Edits to a minibinder against leucine rich repeats and transmembrane domains 2

The starting design was a 69-residue minibinder that laid its third strand alongside a strand of its target, leucine rich repeats and transmembrane domains 2 from Microchiroptera, and rested its helix against a neighbouring target helix. All structures and binding effects described here were computed, and none was measured.

Target sequence: MLAPGSGSKQRTRLALRWRQVSWITCWIALYAVEALPTCPFSCKCDTRSLEVDCSGLGLTVVPPDLPAATRTLLLLNNKLSALPSWAFANLSSLQRLDLSNNFLDQLPRSIFEDLTNLTELQLRNNSIRTLDRDLLQHSPLLRHLDLSINGLAQLPPGLFDGLPALRSLSLRSNRLQSLDRLTFEPLASLQLLQVGDNPWECDCNLRDFKHWMEWFSYRGEHSQPCPGVRNWEGHP

Starting binder sequence: GMTVTITLYKDGLITIVIIEEDKDGNITKRIIEMSVPPGPDADKKNEKLFQVLKKILSSAGIPYEEKRQ

Predicted structure:
């Protein structure tokens, strides 16, 4: 006496389950390579905030395989010195980059070219003596720039031309002797300028700084012509 | 209206704080922080810088309040 129909339905269900498992295994293997978290080995990644924290690890290179969706990349307190131009390639979602407290001295002109959503760049306490004039031209949403504690003696003309949204700029503790108004003129939204701890030359060549101060105080819209405005020495 | 305050601090830091209130009551604040490097002549240089910055504000016709903290 044989149980009717049980073997036939069982075999059909097993066959479907094995085909589904085979497809799922292939699909998982295909997507496992692409869907695996790409958090660099000793870094801490937060998938909620899209933050990659690689700070304080003694790194001498930027970790490869950073997730493309990263919004915040913390590389502060490492030993980074010479970065290739592709160090941050394809991080077009990046909003905050912190490279503070490293040994950076030169930055390739294109190193930030993919960072079109960047709003904060921290380069505090490095060894930067020069900047390429085109360094920041692809980050027009930049709001906060910290270049403090570096060796900057001058800023290239045009460095800030593409930064109409910049609110805060720190140049504290550099080697600046004067401010060139034309370099700072594009910073129409600037609210905080930190230029402390610089070897300022207090001489009559601060006329351009005076005109910039007038603009900064009154927003610079419809810049007042200054015919007859005396310099600080009372000379017309 | 706009108010401008220039302050020289005991550590030599100079701040120029610009506070502007528009007709809708919105307040904006803009700050410049300036000083020379620390050193044996830093106090004298920061005092000179403070006087230069005050002269610049006056010659630009910007009324300001002076403070020392």
């Amino acid at each position: 006496m044989l149980a009717p129909g049980s073997g036939s339905k069982q075999r059909t269900r097993l066959a479907l389950r094995w085909r589904q498992v085979s497809w799922i295994t292939c699909w998982i293997a295909l997507y496992a390579v692409e869907a695996l978290p790409t958090c660099p080995f000793s870094c801490k990644c937060d998938t909620r905030s899209l933050e990659v924290d690689c700070s304080g690890l003694g790194l001498t290179v930027v970790p490869p395989d950073l997730p493309a969706a990263t919004r915040t990349l913390l590389l502060l307190n490492n030993k980074l010195s010479a970065l290739p131009s592709w160090a941050f390639a394809n991080l077009s979602s990046l909003q905050r980059l912190d490279l503070s407290n490293n040994f950076l001295d030169q930055l390739p002109r294109s190193i930030f070219e993919d960072l079109t959503n960047l709003t904060e760049l921290q380069l505090r306490n490095n060894s930067i003596r020069t900047l390429d004039r085109d360094l920041l031209q692809h980050s027009p949403l930049l709001r906060h720039l910290d270049l403090s504690i570096n060796g900057l003696a001058q800023l290239p003309p045009g460095l800030f031309d593409g930064l109409p949204a910049l609110r805060s700029l720190s140049l504290r503790s550099n080697r600046l002797q004067s401010l060139d108004r034309l370099t700072f003129e594009p910073l129409a939204s600037l609210q905080l300028l930190q230029v402390g701890d610089n070897p300022w030359e207090c001489d009559c060549n601060l006329r351009d700084f005076k005109h910039w101060m007038e603009w900064f105080s009154y927003r610079g819209e419809h810049s007042q012509p200054c015919p007859g405005v005396r310099n600080w020495e009372g000379h017309p | 209206g706009m108010t401008v305050t220039i302050t020289l601090y005991k550590d030599g830091l100079i701040t120029i704080v610009i506070i502007e209130e528009d007709k809708d009551g919105n307040i904006t604040k803009r700050i410049i922080e300036m000083s020379v490097p620390p050193g044996p002549d830093a106090d004298k240089k920061n005092e000179k810088l403070f006087q230069v910055l005050k002269k610049i504000l006056s010659s630009a016709g910007i009324p300001y309040e002076e403070k020392r903290q």

Binder Ile31, Glu33 and Ser35 made backbone hydrogen bonds along target Gln191 to Trp200. Binder Ile16, Ile18, Ile32, Met34, Val52 and Ile56 covered a hydrophobic target surface that included Leu206, Phe209, Trp212, Met213 and Phe216. Binder Arg30 hydrogen-bonded to the backbone of target Phe216 and Ser217.

From what the model said, Arg30Gly, Val36Thr, Leu57Val and Ser59Gln together likely diminished binding greatly, and the start remained the running best. Without a side chain, binder position 30 lost its hydrogen bonds and only grazed target Gln191 and Phe216. The other edited residues were marginal contacts before and after, so the arginine was the probable loss; its positive charge would suit the exposed carbonyls at the end of the target helix.

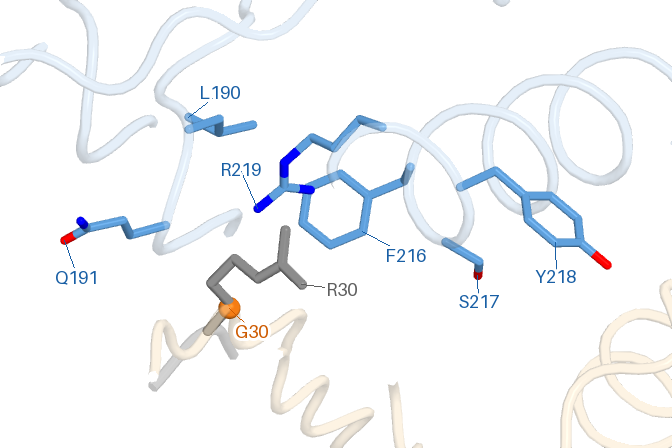
Arg30Gly near target Gln191, Phe216 and Ser217, with the old side chain in gray, the new residue in orange and target residues in blue. These views use one predicted model apiece and draw its polar contacts as dashes; the text counts only contacts that most of the models share.

The predicted annotation for Thr28Tyr, Pro38Tyr, Ile56Met and Ala60Asp was strongly affinity-reducing. Binder Met56 added contact with target Leu206, while the tyrosines contributed little. Binder Asp60 formed a salt bridge with target Lys210 but sat near the like-charged Glu214, and binder Ile62 came away from target Tyr218. Repulsion or crowding may have outweighed the gains.

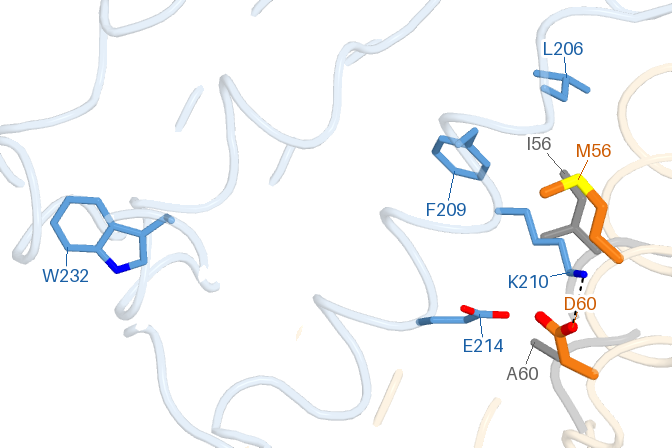
Ile56Met and Ala60Asp near target Leu206, Phe209, Lys210 and Glu214.

The variant with Glu20Met and Glu33Ile was predicted to bind far less strongly than the running best, and it could not be placed reliably. Binder Glu20 had made no lasting contact, whereas Glu33 had formed a salt bridge with target Arg172 and a hydrogen bond with target Gln194. An isoleucine side chain can supply neither, making it the likelier cause.

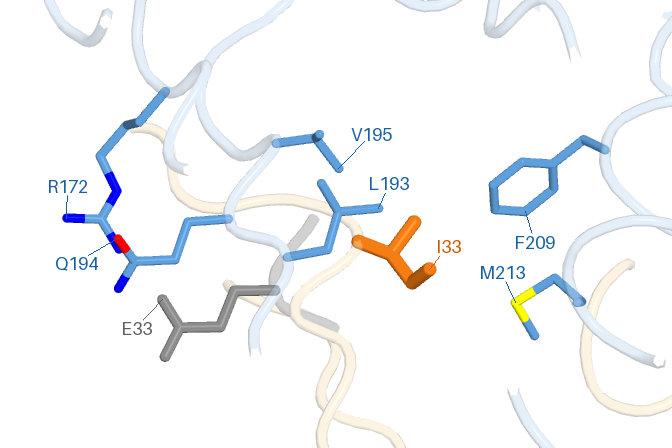
Glu33Ile, laid onto the earlier pose, near target Arg172 and Gln194.

When Arg30His and Pro37Leu were introduced, predicted binding was greatly weakened, and no dependable binding mode emerged. Histidine is probably too short to reproduce the arginine's bonds to the target helix. Leucine also removed the rigid ring that had rested against target Asp197, Asn198 and Pro199, so both ends of the paired strand may have suffered.

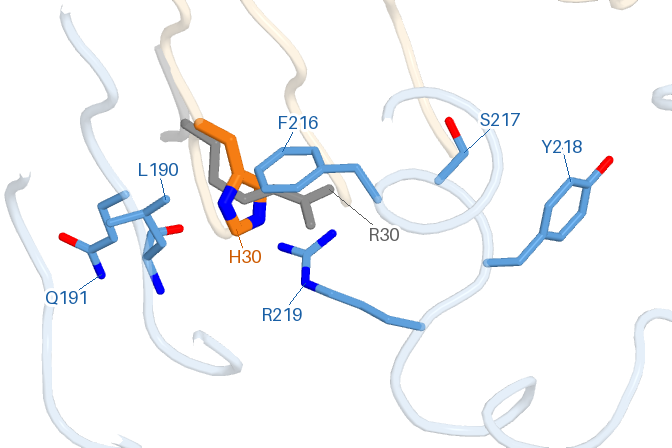
Arg30His near target Gln191, Phe216 and Ser217.

Modelled binding with Val52Phe and Ser58Asp improved, and both edits were carried forward into a new running best. Binder Phe52 kept the valine's contacts with target Cys202 and Leu206 and also reached Phe209, which binder Leu53 ceased to touch. Binder Leu49 gained contact with target Trp200, and binder Ser59 with target Lys210. Position 58 stayed off the interface, so the gain plausibly came from the aromatic ring filling out the hydrophobic patch, although neither edit was tested alone.

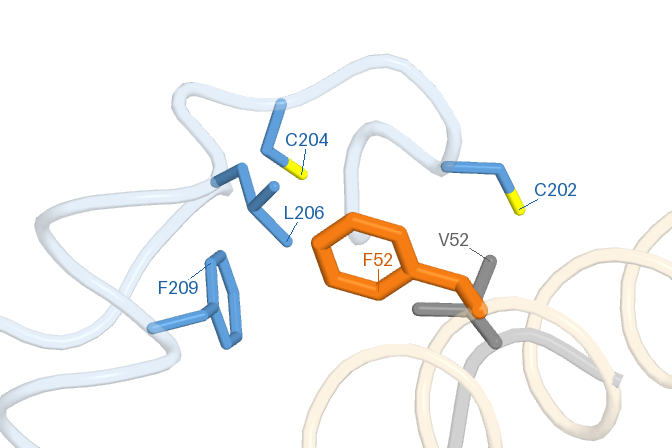
Val52Phe near target Cys202, Leu206 and Phe209.

With Lys23Arg and Lys29Glu, the binder was predicted to hold the target about as firmly, and the edits were not kept. Binder position 23 lay away from the target, and position 29 only brushed target Gln191 with either charge. Binder Ser35 lost a hydrogen bond to target Asp197 at no evident cost.

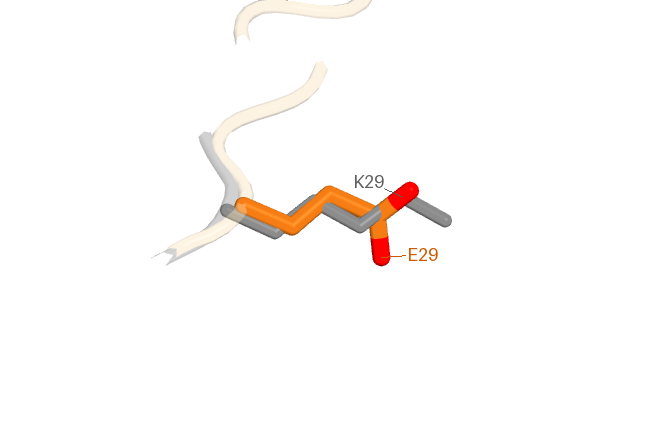
Lys29Glu, with no target residue near enough to be drawn.

According to the model, Ser35Asp and Pro37Glu likely diminished binding sharply. Binder Asp35 and Glu37 formed salt bridges with target Arg172 and Arg175, respectively. However, the serine's bond to the side chain of target Asp197 disappeared, as did the proline's packing against target Asp197 and Asn198 and the contact of binder Leu49 with target Trp200. A close fit to this loop seemed to matter more than added charge pairs.

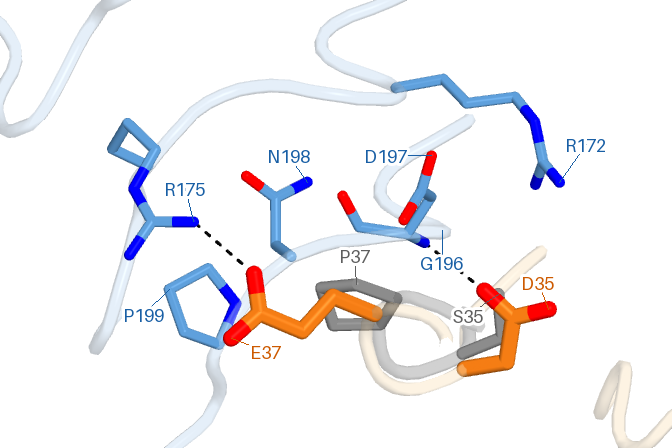
Ser35Asp and Pro37Glu near target Arg172, Arg175, Asp197 and Asn198.

Val36Phe with Ile56Met was annotated by prediction as strongly affinity-reducing, and the variant's placement was uncertain. Binder Val36 had only skimmed the target loop, while Ile56 had nestled among target Leu206, Phe209, Lys210 and Met213. Methionine had again appeared in a poorer variant, suggesting that a long, flexible side chain fitted badly there, though the phenylalanine may have contributed.

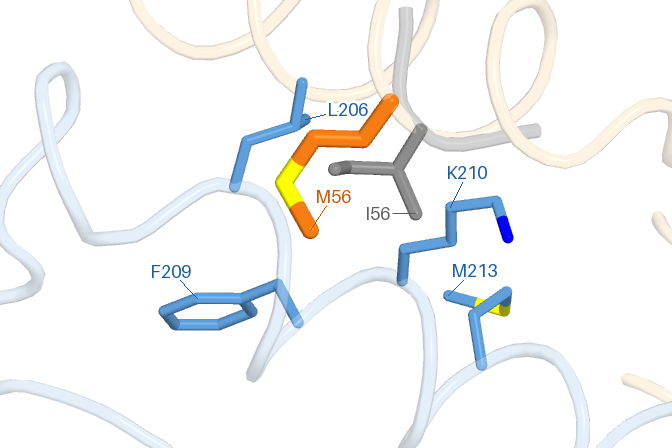
Ile56Met, laid onto the earlier pose, near target Leu206, Phe209, Lys210 and Met213.

The variant with Glu21Asp and Lys23Arg was computed to bind about as strongly as the running best and was not retained. Both edits preserved charge at binder positions without stable target contacts. Elsewhere, binder Met34 gained contact with target Phe209 while binder Leu57 lost target Met213.

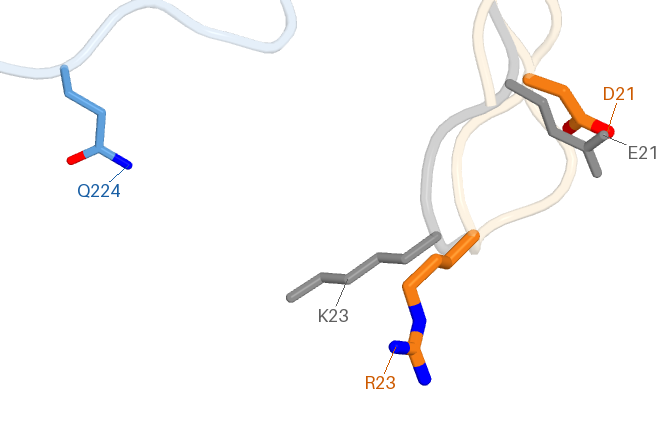
Lys23Arg and Glu21Asp, shown with target Gln224.

When Glu20Tyr, Arg30Glu, Ile31Glu and Pro38Thr were introduced, modelled binding was severely weakened, leaving no trustworthy complex. Binder positions 20 and 38 had been peripheral. The more probable causes were the reversed charge at position 30, where glutamate cannot donate hydrogen bonds to the target backbone, and the new charge at position 31, where isoleucine had lain against target Leu192.

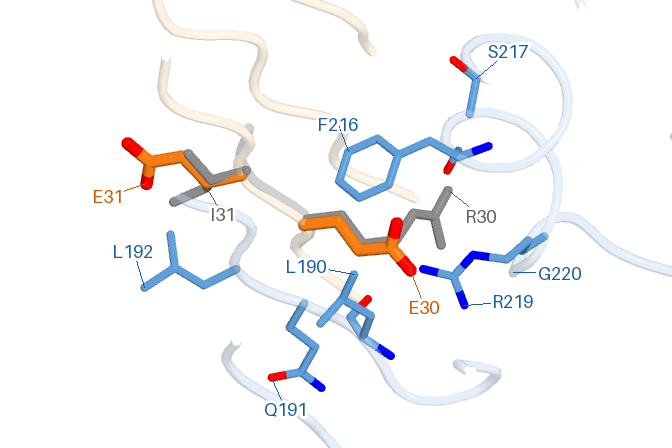
Arg30Glu and Ile31Glu, laid onto the earlier pose, near target Gln191, Leu192 and Phe216.

Predicted binding with Glu20Asp, Arg30Gln, Met34Asp and Ala60Val worsened greatly, and the binder found no settled position. Besides removing the arginine, this variant put a carboxylate where binder Met34 had touched target Val195 and Trp200. Burying a charge among such residues is usually costly, but the effects could not be separated.

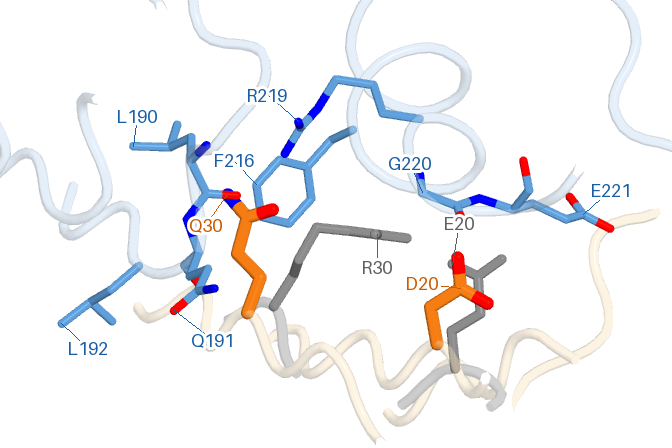
Arg30Gln and Glu20Asp, laid onto the earlier pose, near target Gln191, Phe216 and Arg219.

With Gly1Ser, Ile31Thr, Ile32Leu and Ile56Val, the binder was predicted to hold the target more firmly, and this variant became the running best. Binder Thr31, branched like isoleucine and well suited to a strand, kept the backbone pairing and the contact with target Leu192. Binder Leu32 retained target Leu193, Trp212 and Phe216 but lost Val195, and binder Val56 retained target Leu206, Phe209 and Met213 but lost Lys210. Binder Ser1 stayed clear of the target. Elsewhere, binder Glu33 and Met34 gained packing against target Leu192 and Phe209, respectively, while binder Arg30 left target Gln191. The binder may have seated more comfortably, but the contacts did not clearly explain the gain.

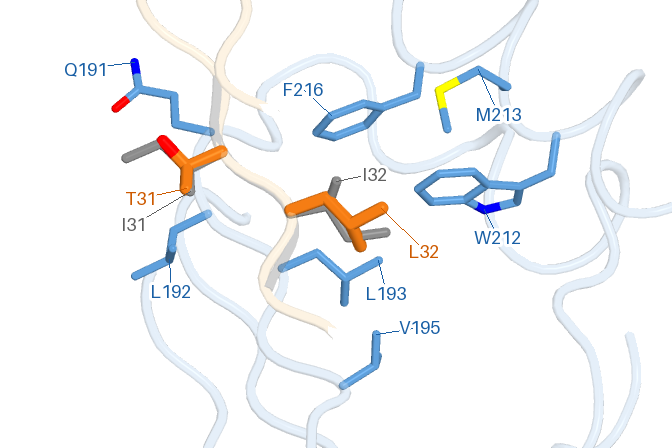
Ile32Leu and Ile31Thr near target Leu192, Leu193, Trp212 and Phe216.

The model indicated that Thr28Ser, Val36Phe, Pro37Ala and Phe52Ser likely diminished binding by a wide margin. Binder Phe36 reached target Trp200, and binder Ala37 added a backbone bond to target Asn198. Binder Ser52, however, merely grazed target Leu206 and gave up Cys202 and Phe209, while binder Leu32, Leu49 and Leu57 also lost contacts. Uncovering the hydrophobic patch probably outweighed the gains in the loop.

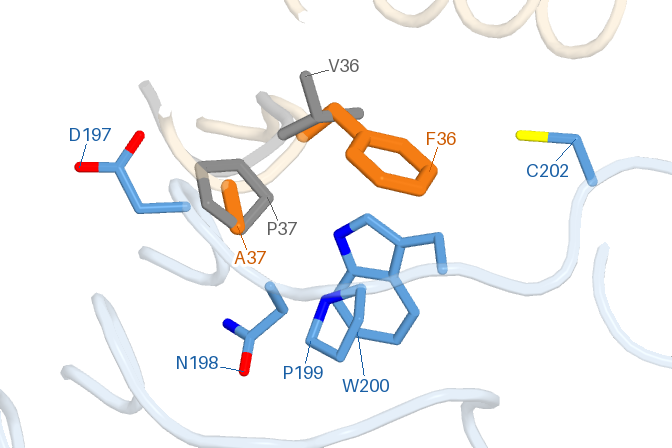
Pro37Ala and Val36Phe near target Asp197, Asn198 and Trp200.

The computed annotation for Met2Leu, Arg30Tyr, Leu32Trp and Ile62Leu was strongly affinity-reducing, with no reliable arrangement of the complex. The arginine was lost again, and tryptophan may have been too bulky for the space binder Leu32 occupied among target Leu193, Trp212 and Phe216. The milder edits altered binder Met2 and Ile62, which had both touched target Tyr218.

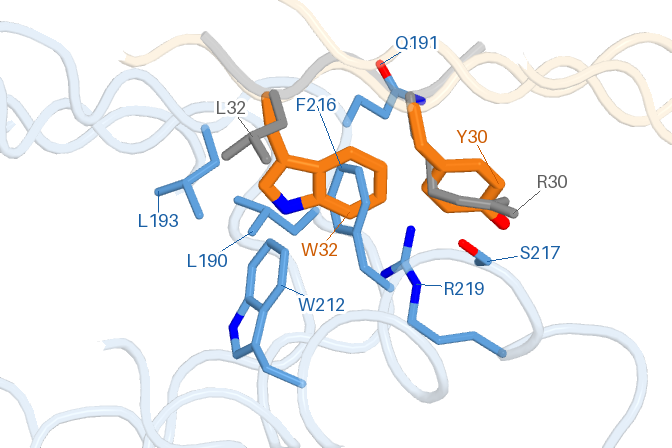
Arg30Tyr and Leu32Trp, laid onto the earlier pose, near target Leu193, Trp212 and Phe216.

The variant with Arg30Thr and Phe52Tyr was expected to bind far less strongly than the running best, and its position was unresolved. Threonine lacks the arginine's reach toward the target helix, and tyrosine would bring a hydroxyl to the nonpolar site formed by target Cys202, Leu206 and Phe209. Either could have been responsible.

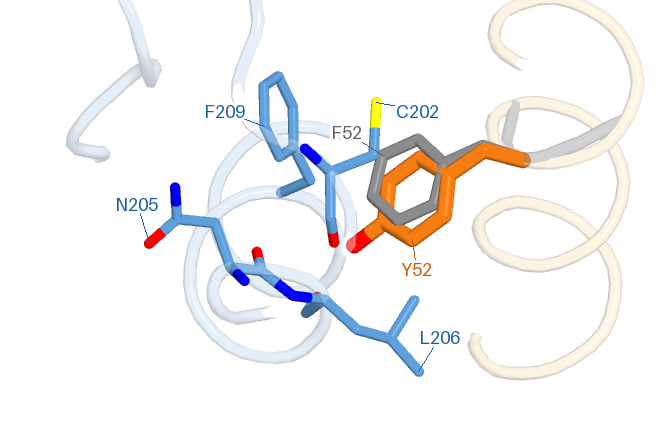
Phe52Tyr, laid onto the earlier pose, near target Cys202, Leu206 and Phe209.

When Glu20Asp, Arg30Gln, Pro37Glu and Leu49His were introduced, computed binding was greatly weakened, and the binder could not be docked with confidence. Glutamine can donate hydrogen bonds but is shorter than arginine and uncharged. Polar residues also replaced binder Pro37 against the target loop and binder Leu49 against target Trp200, so the damage may have been spread across the interface.

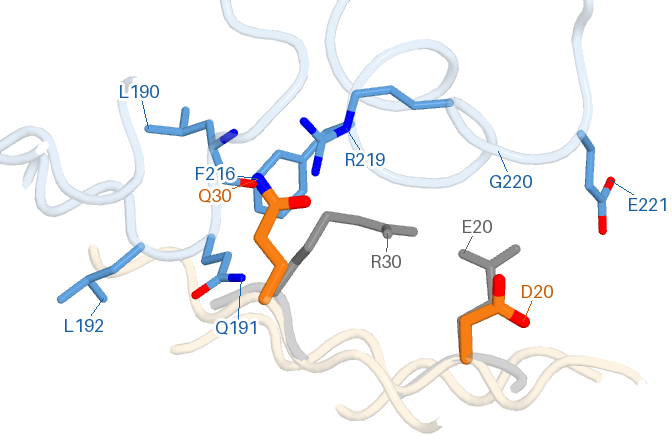
Arg30Gln and Glu20Asp, laid onto the earlier pose, near target Phe216, Arg219 and Glu221.

Modelled binding with Glu20Lys and Glu33Tyr worsened sharply, again without a credible pose. Binder Glu20 had only brushed target Ser217. In the running best, binder Glu33 no longer formed a salt bridge with target Arg172 but still hydrogen-bonded to target Gln194. A bulky ring may have disturbed that bond and the strand pairing around it.

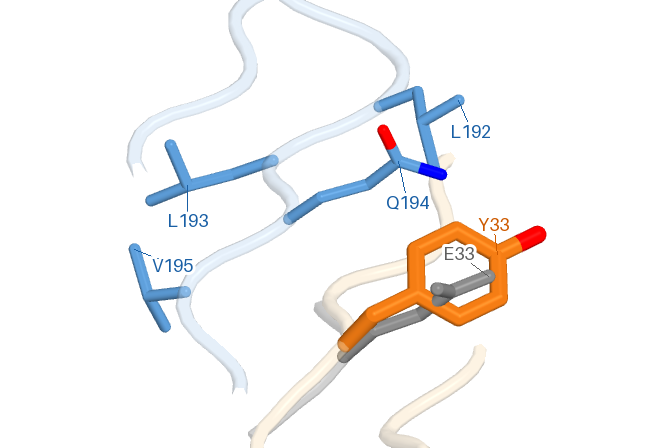
Glu33Tyr, laid onto the earlier pose, near target Leu192 and Gln194.

With Glu33Leu, Ser35Tyr, Phe52Ile and Ala60Tyr, the binder was predicted to hold the target far less firmly, and no well-defined complex resulted. The edits removed the binder side chains that had bonded to target Gln194 and Asp197, took away the ring beside target Phe209, and added bulk next to the target helix. Their separate contributions remained unknown.

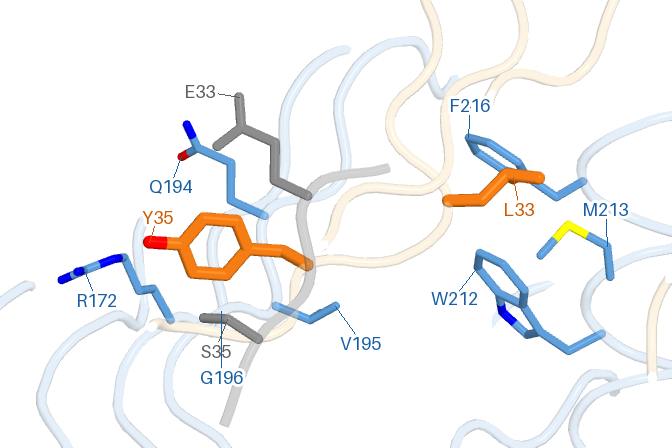
Ser35Tyr and Glu33Leu, laid onto the earlier pose, near target Arg172, Gln194 and Gly196.

The best design overall carried Gly1Ser, Ile31Thr, Ile32Leu, Val52Phe, Ile56Val and Ser58Asp. It was predicted to bind far better than the start, with a confidently modelled interface.

Final binder sequence: SMTVTITLYKDGLITIVIIEEDKDGNITKRTLEMSVPPGPDADKKNEKLFQFLKKVLDSAGIPYEEKRQ

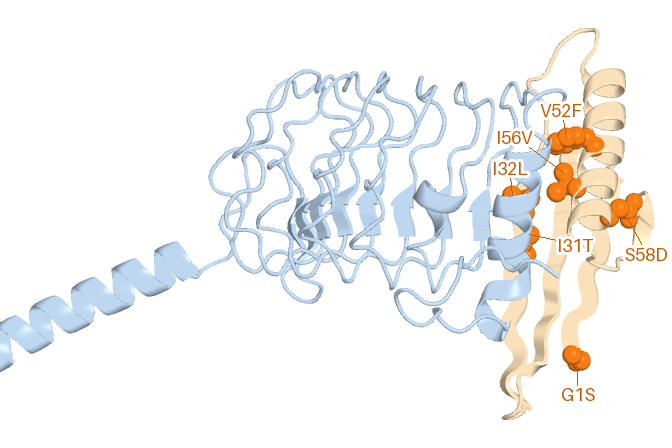
The final complex, with the target in pale blue, the binder in pale orange and the side chains that differ from the start as orange spheres.

The predictions favored a binder that paired its strand with target Gln191 to Gly196 and supported that pairing with specific side chains: Arg30 at the end of the target helix, Glu33 beside target Gln194, and a small Ser35 and rigid Pro37 against the target loop. Every variant that replaced any of these fared far worse, although always in company with other edits. Over the target's hydrophobic surface, the predictions favored nonpolar binder residues of matched size, namely Leu32, Met34, Leu49, an aromatic Phe52 and a compact Val56. They disfavored variants that placed polar or charged groups on that surface, enlarged binder positions 32, 56 or 60, or traded the fit of the loop for salt bridges, and they were largely indifferent to the exchanges tried at outlying binder positions 21, 23 and 29.